Edits to a computed minibinder against gamma-glutamyl kinase

The target is gamma-glutamyl kinase from Paracoccaceae, possibly a single domain of it: MFEKACGVTDLELIAVMREPVSWLGSWYRYRRRDFAKGRANSTHDVSFDEFVLEYCKEDRRGFANVGSQAKFLEPRPNGTKVNHLFKYEDQAKAIDFLEARLDLKIDLPISNVSPKMDLELSDDVLVLLKKTHPQEFELYESIA

The starting binder, a 73-residue minibinder: FELDDDYVELRFDDDVRPVPREYLELFADDGLDFSVGPVKQSNNGRFLFVVEFTDKDDDDDPDFEVFVIARAD

Computed backbone of the complex, before any changes:
């Protein structure tokens, strides 16, 4: 590996984490549109409660197999990790950090999600989500 | 430049800097590919780029993004 010959140092990795229920809601809304595109993993025929219940299963079906923010953000075996984690809901903090580090004004490149619709999750389903995926909530709540 | 399989190239105005692929690939789970977005360079010797991770079987919007700041020296 020619890292030294290639001239980058002081790598900092920055990520933004969305509140876990809101993150699942964005996937649910996104995949409802897949029905119009003829895609097999559409959430068109399921409620948000049903989507989240399926997400909590080990053998979850494809429409709910959307990954995990906490797993993505886990430190890697070689020591690589996210150095600065911000809440999606507090994007101004992430932008201020980037602008201060770079001494530049930055247009907001980190917001790619289309407008929402209001989604409600049953209290019982939320309890199950927190029980089966505690690391999502623990990581999110740890963000300053 | 895409120099080889071990590096992902970053492009500045007149300059190209490879970044070791291993820094980026370790964030990709089975089923994710990654791509490197445009680089923004500052006068203070730093630059920023975005790495987007997408489902290998689905070329829709990225699943995850990481912002990378590094020093060009």
């Amino acid at each position: 590996m020619f890292e030294k010959a290639c001239g980058v140092t002081d790598l900092e990795l920055i990520a933004v984490m969305r509140e876990p229920v809101s993150w699942l809601g964005s996937w649910y809304r996104y995949r409802r549109r897949d029905f119009a595109k003829g895609r097999a993993n559409s959430t068109h025929d399921v409620s948000f409660d049903e989507f989240v219940l399926e997400y909590c299963k080990e053998d979850r079906r494809g429409f709910a197999n959307v990954g995990s923010q906490a797993k993505f953000l886990e430190p890697r075996p070689n020591g690589t990790k996210v150095n600065h984690l911000f809440k999606y809901e507090d994007q101004a903090k992430a932008i201020d950090f980037l602008e201060a580090r770079l001494d530049l004004k930055i247009d907001l490149p980190i917001s790619n999600v289309s407008p929402k619709m209001d989604l409600e999750l049953s209290d019982d389903v939320l309890v199950l989500l927190k029980k089966t995926h505690p690391q999502e909530f623990e990581l999110y709540e740890s963000i300053a | 430049f895409e120099l080889d399989d071990d590096y992902v190239e970053l492009r500045f105005d007149d300059d190209v800097r490879p970044v070791p692929r291993e820094y980026l690939e370790l964030f990709a789970d089975d089923g994710l590919d990654f791509s490197v977005g445009p680089v923004k360079q500052s006068n203070n010797g730093r630059f920023l780029f975005v790495v987007e991770f997408t489902d290998k079987d689905d070329d829709d919007d990225p699943d995850f993004e990481v912002f990378v700041i590094a020093r060009a020296d």

Nothing here was tested at the bench: the structures, and every effect on binding, are a model's predictions.

The first mutant carries two edits on the binder, arginine 46 to tyrosine and valine 68 to lysine. It comes out far behind the starting design in the prediction, so the start remains the current lead. In the start, Val68 sits on strand 6 against the target's Leu13, while Arg46 on strand 5 only grazes Arg101 and Leu102. The mutant has no reliable modelled placement, so its new contacts can't be read. A likely contributor is lysine's charge, a poor match for a leucine neighbor.

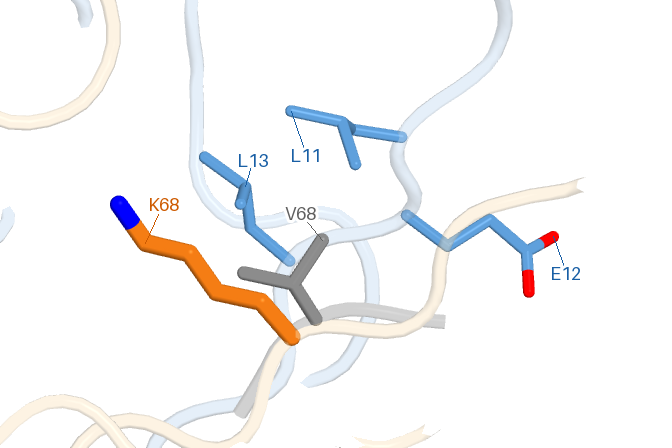
Close-up of valine 68 to lysine, with the old side chain gray, the new one orange and the target's Leu11, Glu12 and Leu13 blue. These views use one predicted model apiece and draw its polar contacts as dashes; the text goes by what most predictions agree on, which may be fewer bonds.

Next come leucine 26 to proline and glutamate 65 to glutamine. This mutant is predicted to be neutral, and the current lead stays. Leu26, on helix 1, packs on the target's Arg76 and Asn78 and makes a backbone hydrogen bond to Arg76; Pro26 keeps that bond and the Arg76 contact but loses Asn78. On strand 6, Glu65 has only glancing contacts, whereas Gln65 hydrogen-bonds to the backbone of Ser111. Perhaps the small gain and loss offset each other.

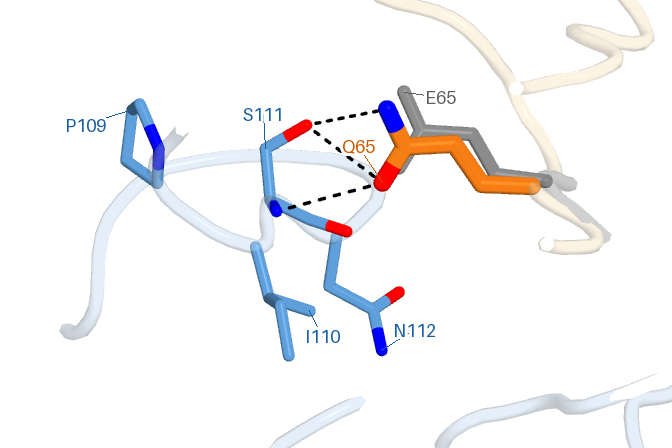
Close-up of glutamate 65 to glutamine, with the target's Pro109, Ile110, Ser111 and Asn112.

Another mutant combines tyrosine 7 to phenylalanine, arginine 46 to lysine and isoleucine 69 to arginine. It falls far behind in the prediction and is dropped. Ile69 lies mid-interface on strand 6, packing on the target's Ile14, Leu98 and Arg101 while its backbone pairs with Glu12. Tyr7 packs on Phe2 and Cys6. Again the model gives no dependable pose. Replacing Ile69's nonpolar bulk with a charged chain beside Ile14 and Leu98 probably hurts, though three edits came together.

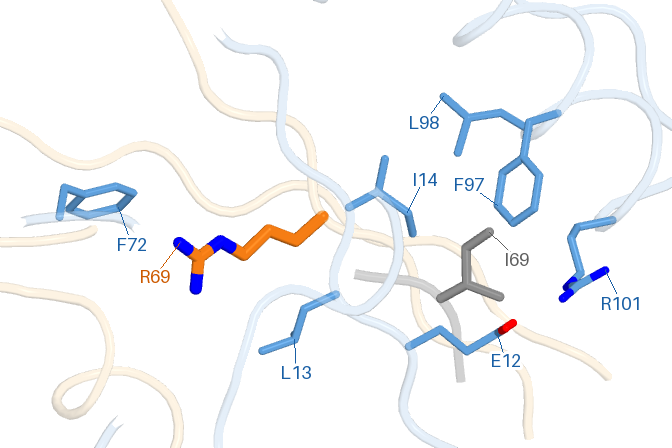
Close-up of isoleucine 69 to arginine, laid onto the earlier design's pose, with the target's Glu12, Leu13, Ile14, Phe72, Phe97, Leu98 and Arg101.

With phenylalanine 67 to leucine and alanine 70 to asparagine, both on strand 6, the mutant comes out behind, and the current lead is unchanged. Phe67 packs on the target's Ile14 and Ile110; Leu67 keeps Ile14 and the backbone pairing with it, but not Ile110. Ala70 packs on Val8 and Leu11, while Asn70 merely brushes Asp10 and Leu11. The binder also shifts in the model. A polar asparagine may suit this nonpolar patch poorly, but the two edits can't be separated.

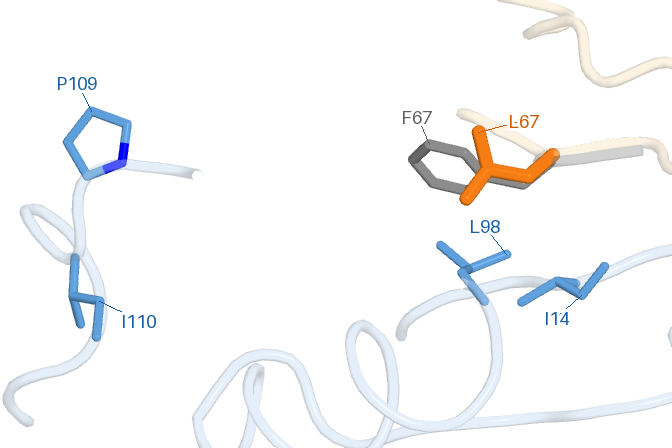
Close-up of phenylalanine 67 to leucine, with the target's Ile14, Leu98, Pro109 and Ile110.

Phenylalanine 64 to arginine and alanine 70 to valine are tried together, and the pair is predicted to be deleterious; neither is kept. Phe64, on strand 6, packs on the target's Trp23, Ser68, Gln69 and Phe72, but Arg64 touches only Phe72. Val70 holds on to Leu11 and loses Val8. The loss of most of Phe64's packing is a plausible reason for the drop.

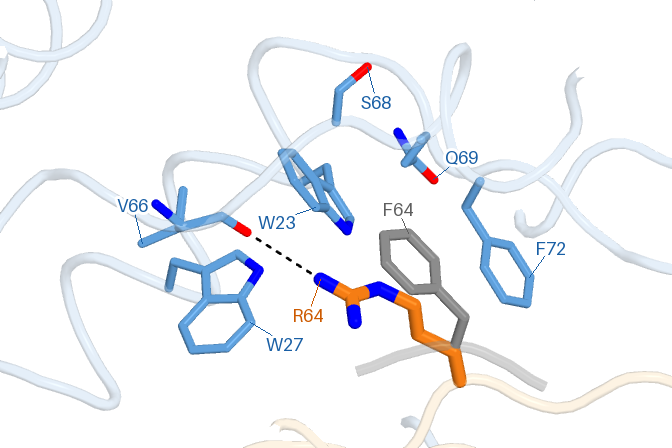
Close-up of phenylalanine 64 to arginine, with the target's Trp23, Trp27, Val66, Ser68, Gln69 and Phe72.

Aspartate 63 to asparagine and phenylalanine 67 to glutamine make a mutant predicted to be neutral, so the starting design is still the current lead. Asn63 stays packed on the target's Trp27, just as Asp63 was. Gln67 gives up the packing on Ile14 and Ile110, yet its backbone still pairs with Ile14. That retained pairing may be why position 67 tolerates a polar side chain here.

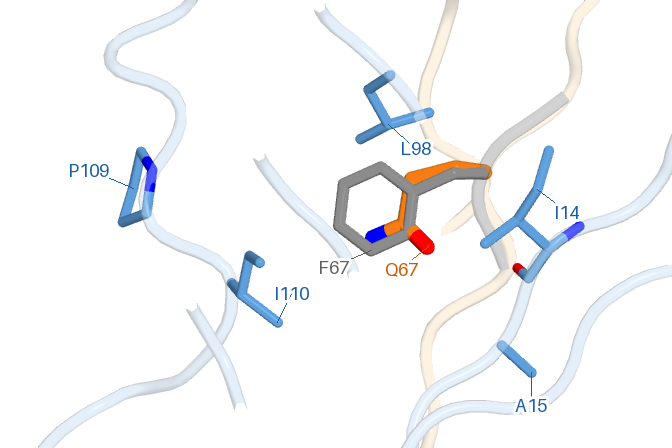
Close-up of phenylalanine 67 to glutamine, with the target's Ile14, Ala15, Leu98, Pro109 and Ile110.

Proline 18 to arginine joins leucine 26 to isoleucine in the next mutant. It comes out ahead in the prediction and becomes the current lead, carrying both edits forward. Pro18, on strand 2, only packs on the target's Cys6. Arg18 forms a salt bridge with Glu3, and its backbone pairs with Lys4 and Cys6; nearby, Asp14 and Val16 gain backbone pairing with Phe2. Ile26 still packs on Arg76 and Asn78, without the backbone bond. The opposite charges of Arg18 and Glu3 may help, but the edits were not tested apart.

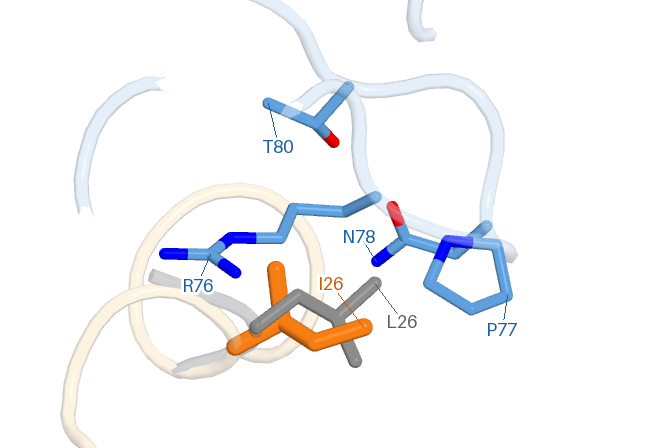
Close-up of leucine 26 to isoleucine, with the target's Arg76, Pro77, Asn78 and Thr80.

On this new lead, glutamate 22 to alanine, aspartate 61 to serine and phenylalanine 67 to tyrosine are predicted to be deleterious together, and none is carried forward. Glu22's backbone hydrogen bond to the target's Asn78 disappears. Ser61, in a loop, packs on Tyr30, which Asp61 barely reached, and Tyr67 packs on Ile14 while keeping its backbone pairing. The pose moves, and Asp14 and Val16 lose their pairing with Phe2. Those lost backbone bonds may outweigh the local gains.

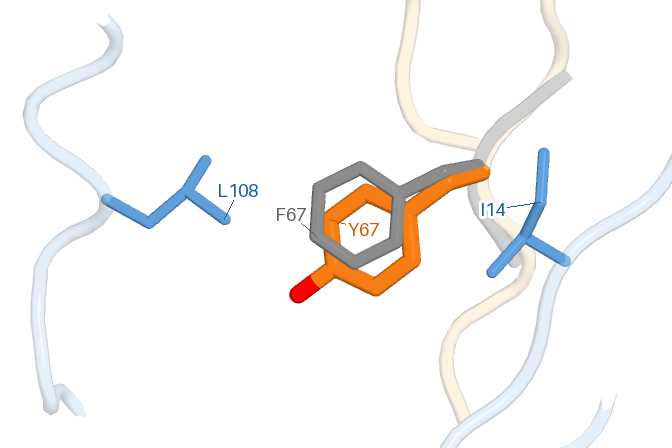
Close-up of phenylalanine 67 to tyrosine, with the target's Ile14 and Leu108.

Leucine 48 to tyrosine and phenylalanine 67 to leucine leave the prediction about where it was; this neutral mutant doesn't replace the current lead. On strand 5, Tyr48 keeps Leu48's packing on the target's Leu102 and adds Leu104. Leu67 packs on Ile14 and Leu98, with its backbone pairing intact. Both positions stay in nonpolar contact, which fits the lack of change.

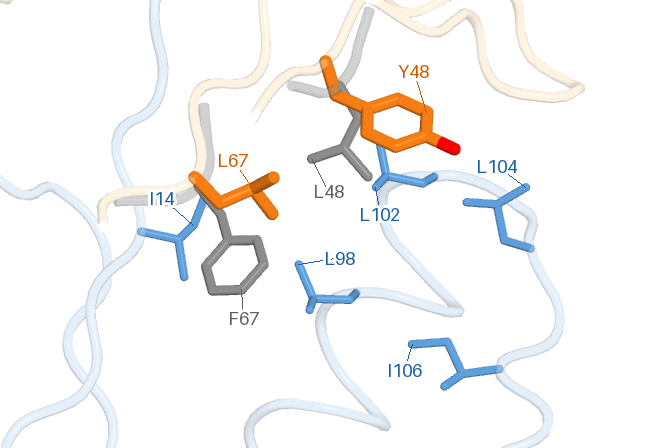
Close-up of phenylalanine 67 to leucine and leucine 48 to tyrosine, with the target's Ile14, Leu98, Leu102, Leu104 and Ile106.

The mutant with aspartate 61 to phenylalanine, phenylalanine 64 to proline and aspartate 73 to isoleucine lands far behind, and the lead holds. Phe61 packs on the target's Trp27. Ile73 trades Asp73's salt bridge with Lys4 for packing on Gly7, Val8 and Thr9. Pro64, however, keeps only Phe72 out of Phe64's four contacts, and the pose shifts. Losing the aromatic bulk at 64 is again a likely cost, though not an isolated one.

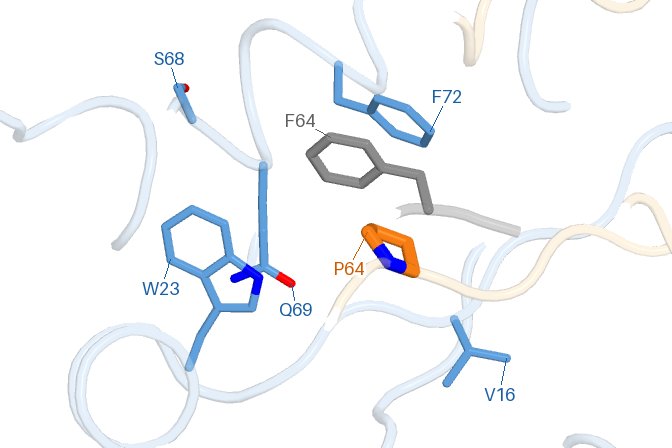
Close-up of phenylalanine 64 to proline, with the target's Val16, Trp23, Ser68, Gln69 and Phe72.

Arginine 17 to glutamate, isoleucine 26 to methionine and isoleucine 69 to alanine also put a mutant far behind in the prediction, leaving the current lead in place. Arg17, on strand 2, packs on the target's Lys4; Glu17 just skims Gly7 and Val8. Met26 retains its packing and regains a backbone bond to Arg76. Ala69 still pairs with Glu12 through its backbone but no longer packs on Ile14, Arg101 or Leu102. The small alanine probably leaves that nonpolar surface uncovered.

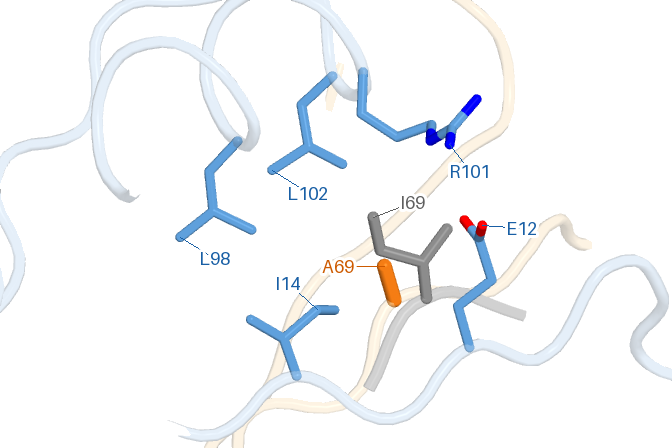
Close-up of isoleucine 69 to alanine, with the target's Glu12, Ile14, Leu98, Arg101 and Leu102.

Valine 19 to alanine, phenylalanine 27 to methionine and phenylalanine 64 to isoleucine are predicted to be deleterious as a set, so all three are discarded. Val19 had packed on the target's Cys6 and Leu11, and Ala19 has no lasting contact. Met27, on helix 1, keeps Phe72 and Thr80 but loses Leu13, Arg76 and Lys81 as packing partners. Ile64 retains Phe72 alone. Less side-chain coverage at all three positions is the simplest reading.

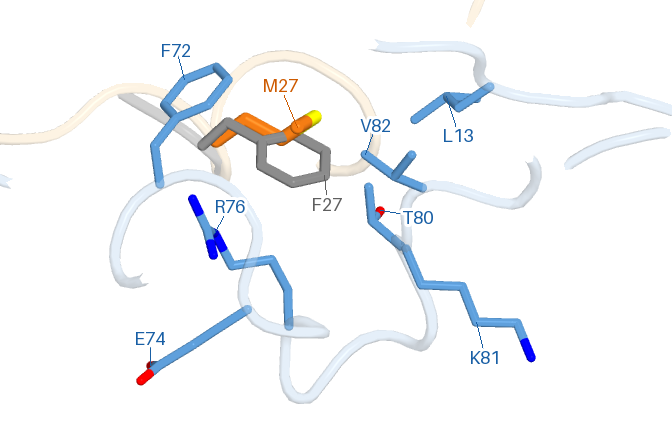
Close-up of phenylalanine 27 to methionine, with the target's Leu13, Phe72, Glu74, Arg76, Thr80, Lys81 and Val82.

Arginine 18 to glutamate, glutamate 22 to valine and phenylalanine 64 to alanine yield a mutant far behind the current lead, which is kept. Glu18 loses the salt bridge with the target's Glu3 and retains backbone pairing only with Cys6. Val22 loses the backbone bond to Asn78, and Ala64 touches only Phe72. Like charges at Glu18 and Glu3 are expected to be unfavorable, but the other losses could matter as much.

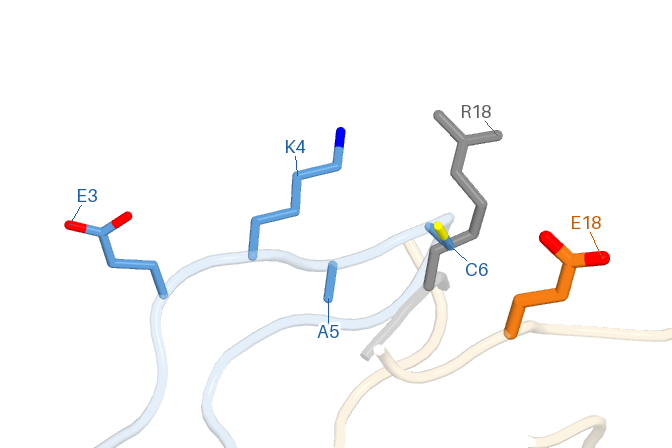
Close-up of arginine 18 to glutamate, with the target's Glu3, Lys4, Ala5 and Cys6.

Aspartate 4 to arginine, serine 42 to arginine and arginine 71 to tyrosine come out ahead in the prediction, and this mutant is the new current lead with all three edits. Residue 4 touches nothing on the target before or after. Arg42 gives up Ser42's packing on Leu102 and only grazes Leu104. On strand 6, Tyr71 keeps the backbone pairing with Asp10, adds backbone bonds to Thr9, and both packs on and hydrogen-bonds to Glu12. Those added contacts may contribute, but the credit can't be divided.

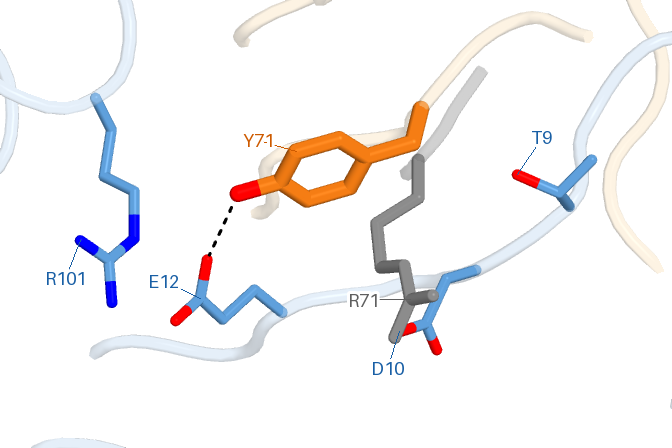
Close-up of arginine 71 to tyrosine, with the target's Thr9, Asp10, Glu12 and Arg101.

Aspartate 29 to glutamate, valine 39 to alanine and tyrosine 71 to lysine produce a mutant that is behind in the prediction, so Tyr71 stays in the lead. Glu29 gains a salt bridge with the target's Arg76, and Ala39 packs on Leu108. Lys71, though, barely meets Asp10, losing the backbone bonds to Thr9 and Asp10 and the contacts with Glu12. Arg18 also loses its pairing with Cys6. The missing backbone bonds may explain the drop.

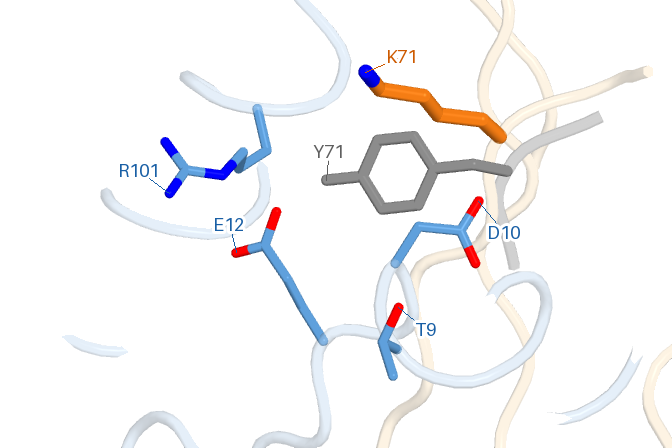
Close-up of tyrosine 71 to lysine, with the target's Thr9, Asp10, Glu12 and Arg101.

Tyrosine 71 to lysine returns, now with aspartate 61 to histidine and valine 66 to leucine. This mutant is predicted to be beneficial and takes over as the current lead. His61 packs on the target's Trp27 and Tyr30 and makes a backbone bond to Tyr30. Leu66 keeps Phe72 but loses Leu13. Here Lys71 retains the backbone bonds to Thr9 and Asp10, though not the Glu12 contacts. The aromatic histidine may help beside Trp27 and Tyr30; its share of the gain is unknown.

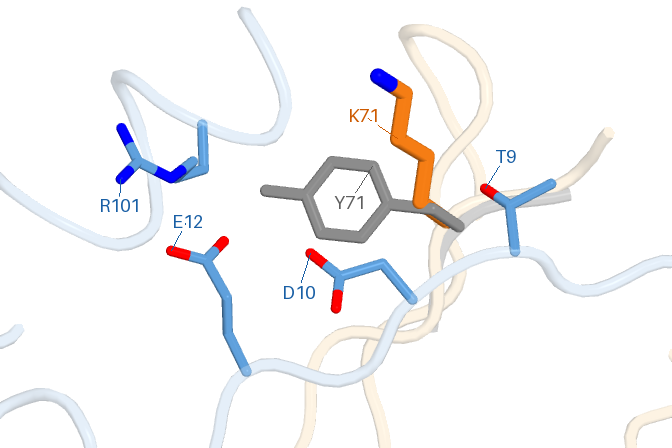
Close-up of tyrosine 71 to lysine in this second setting, with the target's Thr9, Asp10, Glu12 and Arg101.

Asparagine 44 to tyrosine, glutamate 65 to methionine and isoleucine 69 to valine send the prediction far behind, and none is retained. Asn44, in a loop, hydrogen-bonds to the backbone of the target's Arg101 and packs on Leu102 and Asp103; Tyr44 only grazes Leu102. Met65 stays peripheral. Val69 preserves the backbone pairing with Glu12 but loses the packing on Ile14, Leu98 and Arg101. Even valine's modestly smaller side chain may fall short there, although the loss at 44 is a rival explanation.

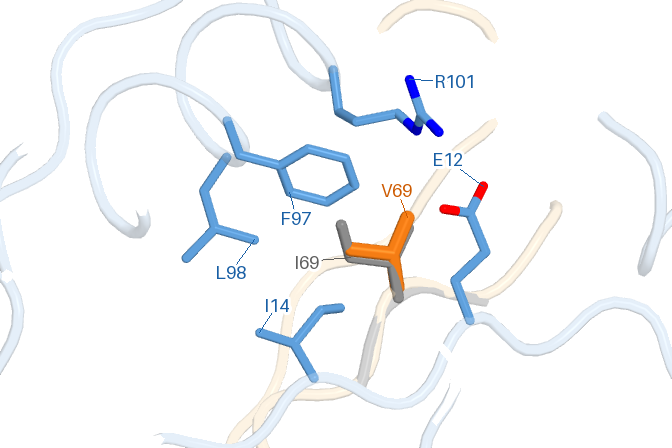
Close-up of isoleucine 69 to valine, with the target's Glu12, Ile14, Phe97, Leu98 and Arg101.

Glutamate 65 to aspartate, phenylalanine 67 to leucine and isoleucine 69 to aspartate also come out far behind, so the lead stands. Asp65 remains marginal, and Leu67 gains packing on the target's Ile14 and Ile110. Asp69 forms a salt bridge with Arg101 and keeps its backbone pairing, but loses Ile14 and Leu98. The new charge pair apparently doesn't make up for the lost nonpolar packing.

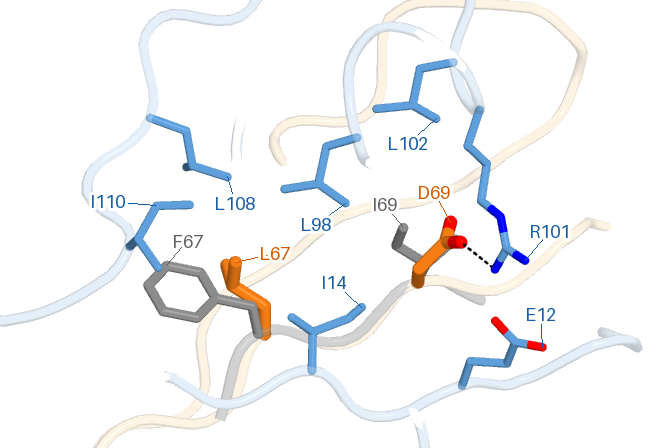
Close-up of isoleucine 69 to aspartate and phenylalanine 67 to leucine, with the target's Glu12, Ile14, Leu98, Arg101, Leu102, Leu108 and Ile110.

The best design overall is therefore the mutant with His61, Leu66 and Lys71, which also carries Arg4, Arg18, Ile26 and Arg42. It is predicted to be far better than the start: FELRDDYVELRFDDDVRRVPREYLEIFADDGLDFSVGPVKQRNNGRFLFVVEFTDKDDDDHPDFELFVIAKAD

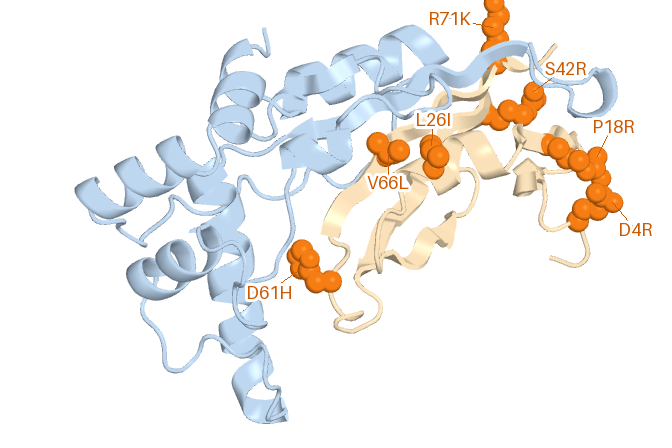
The whole final complex, with the target pale blue, the binder pale orange and the side chains that differ from the start shown as orange spheres.

What the predictions favor is a strand 6 that pairs with the target's edge through its backbone while its side chains cover nonpolar ground. Position 69 wants isoleucine against Ile14 and Leu98: arginine, alanine, valine and aspartate all appear in mutants that fall far behind. Position 64 wants phenylalanine, since arginine, proline, isoleucine and alanine each keep only Phe72 and each accompany a loss. Phe27 is best left large and aromatic over Leu13 and Phe72, and Val68 nonpolar against Leu13. Ala70 is best kept small, as asparagine and valine both lose Val8. Position 67 is more forgiving, provided its backbone still pairs with Ile14.

Around this core, arginine suits position 18 near Glu3 and glutamate looks risky. Asn44 is worth keeping for its bond to the backbone of Arg101. Histidine at 61 looks promising beside Trp27 and Tyr30, whereas serine and phenylalanine there came in losing combinations. At 71, tyrosine and lysine can both serve, and holding the backbone bonds to Thr9 and Asp10 seems to matter more than the side chain. Avoid charge or lost bulk in the nonpolar center, and don't count on a new salt bridge to repay it. Every mutant combined edits, so these remain preferences, not proven single-residue effects.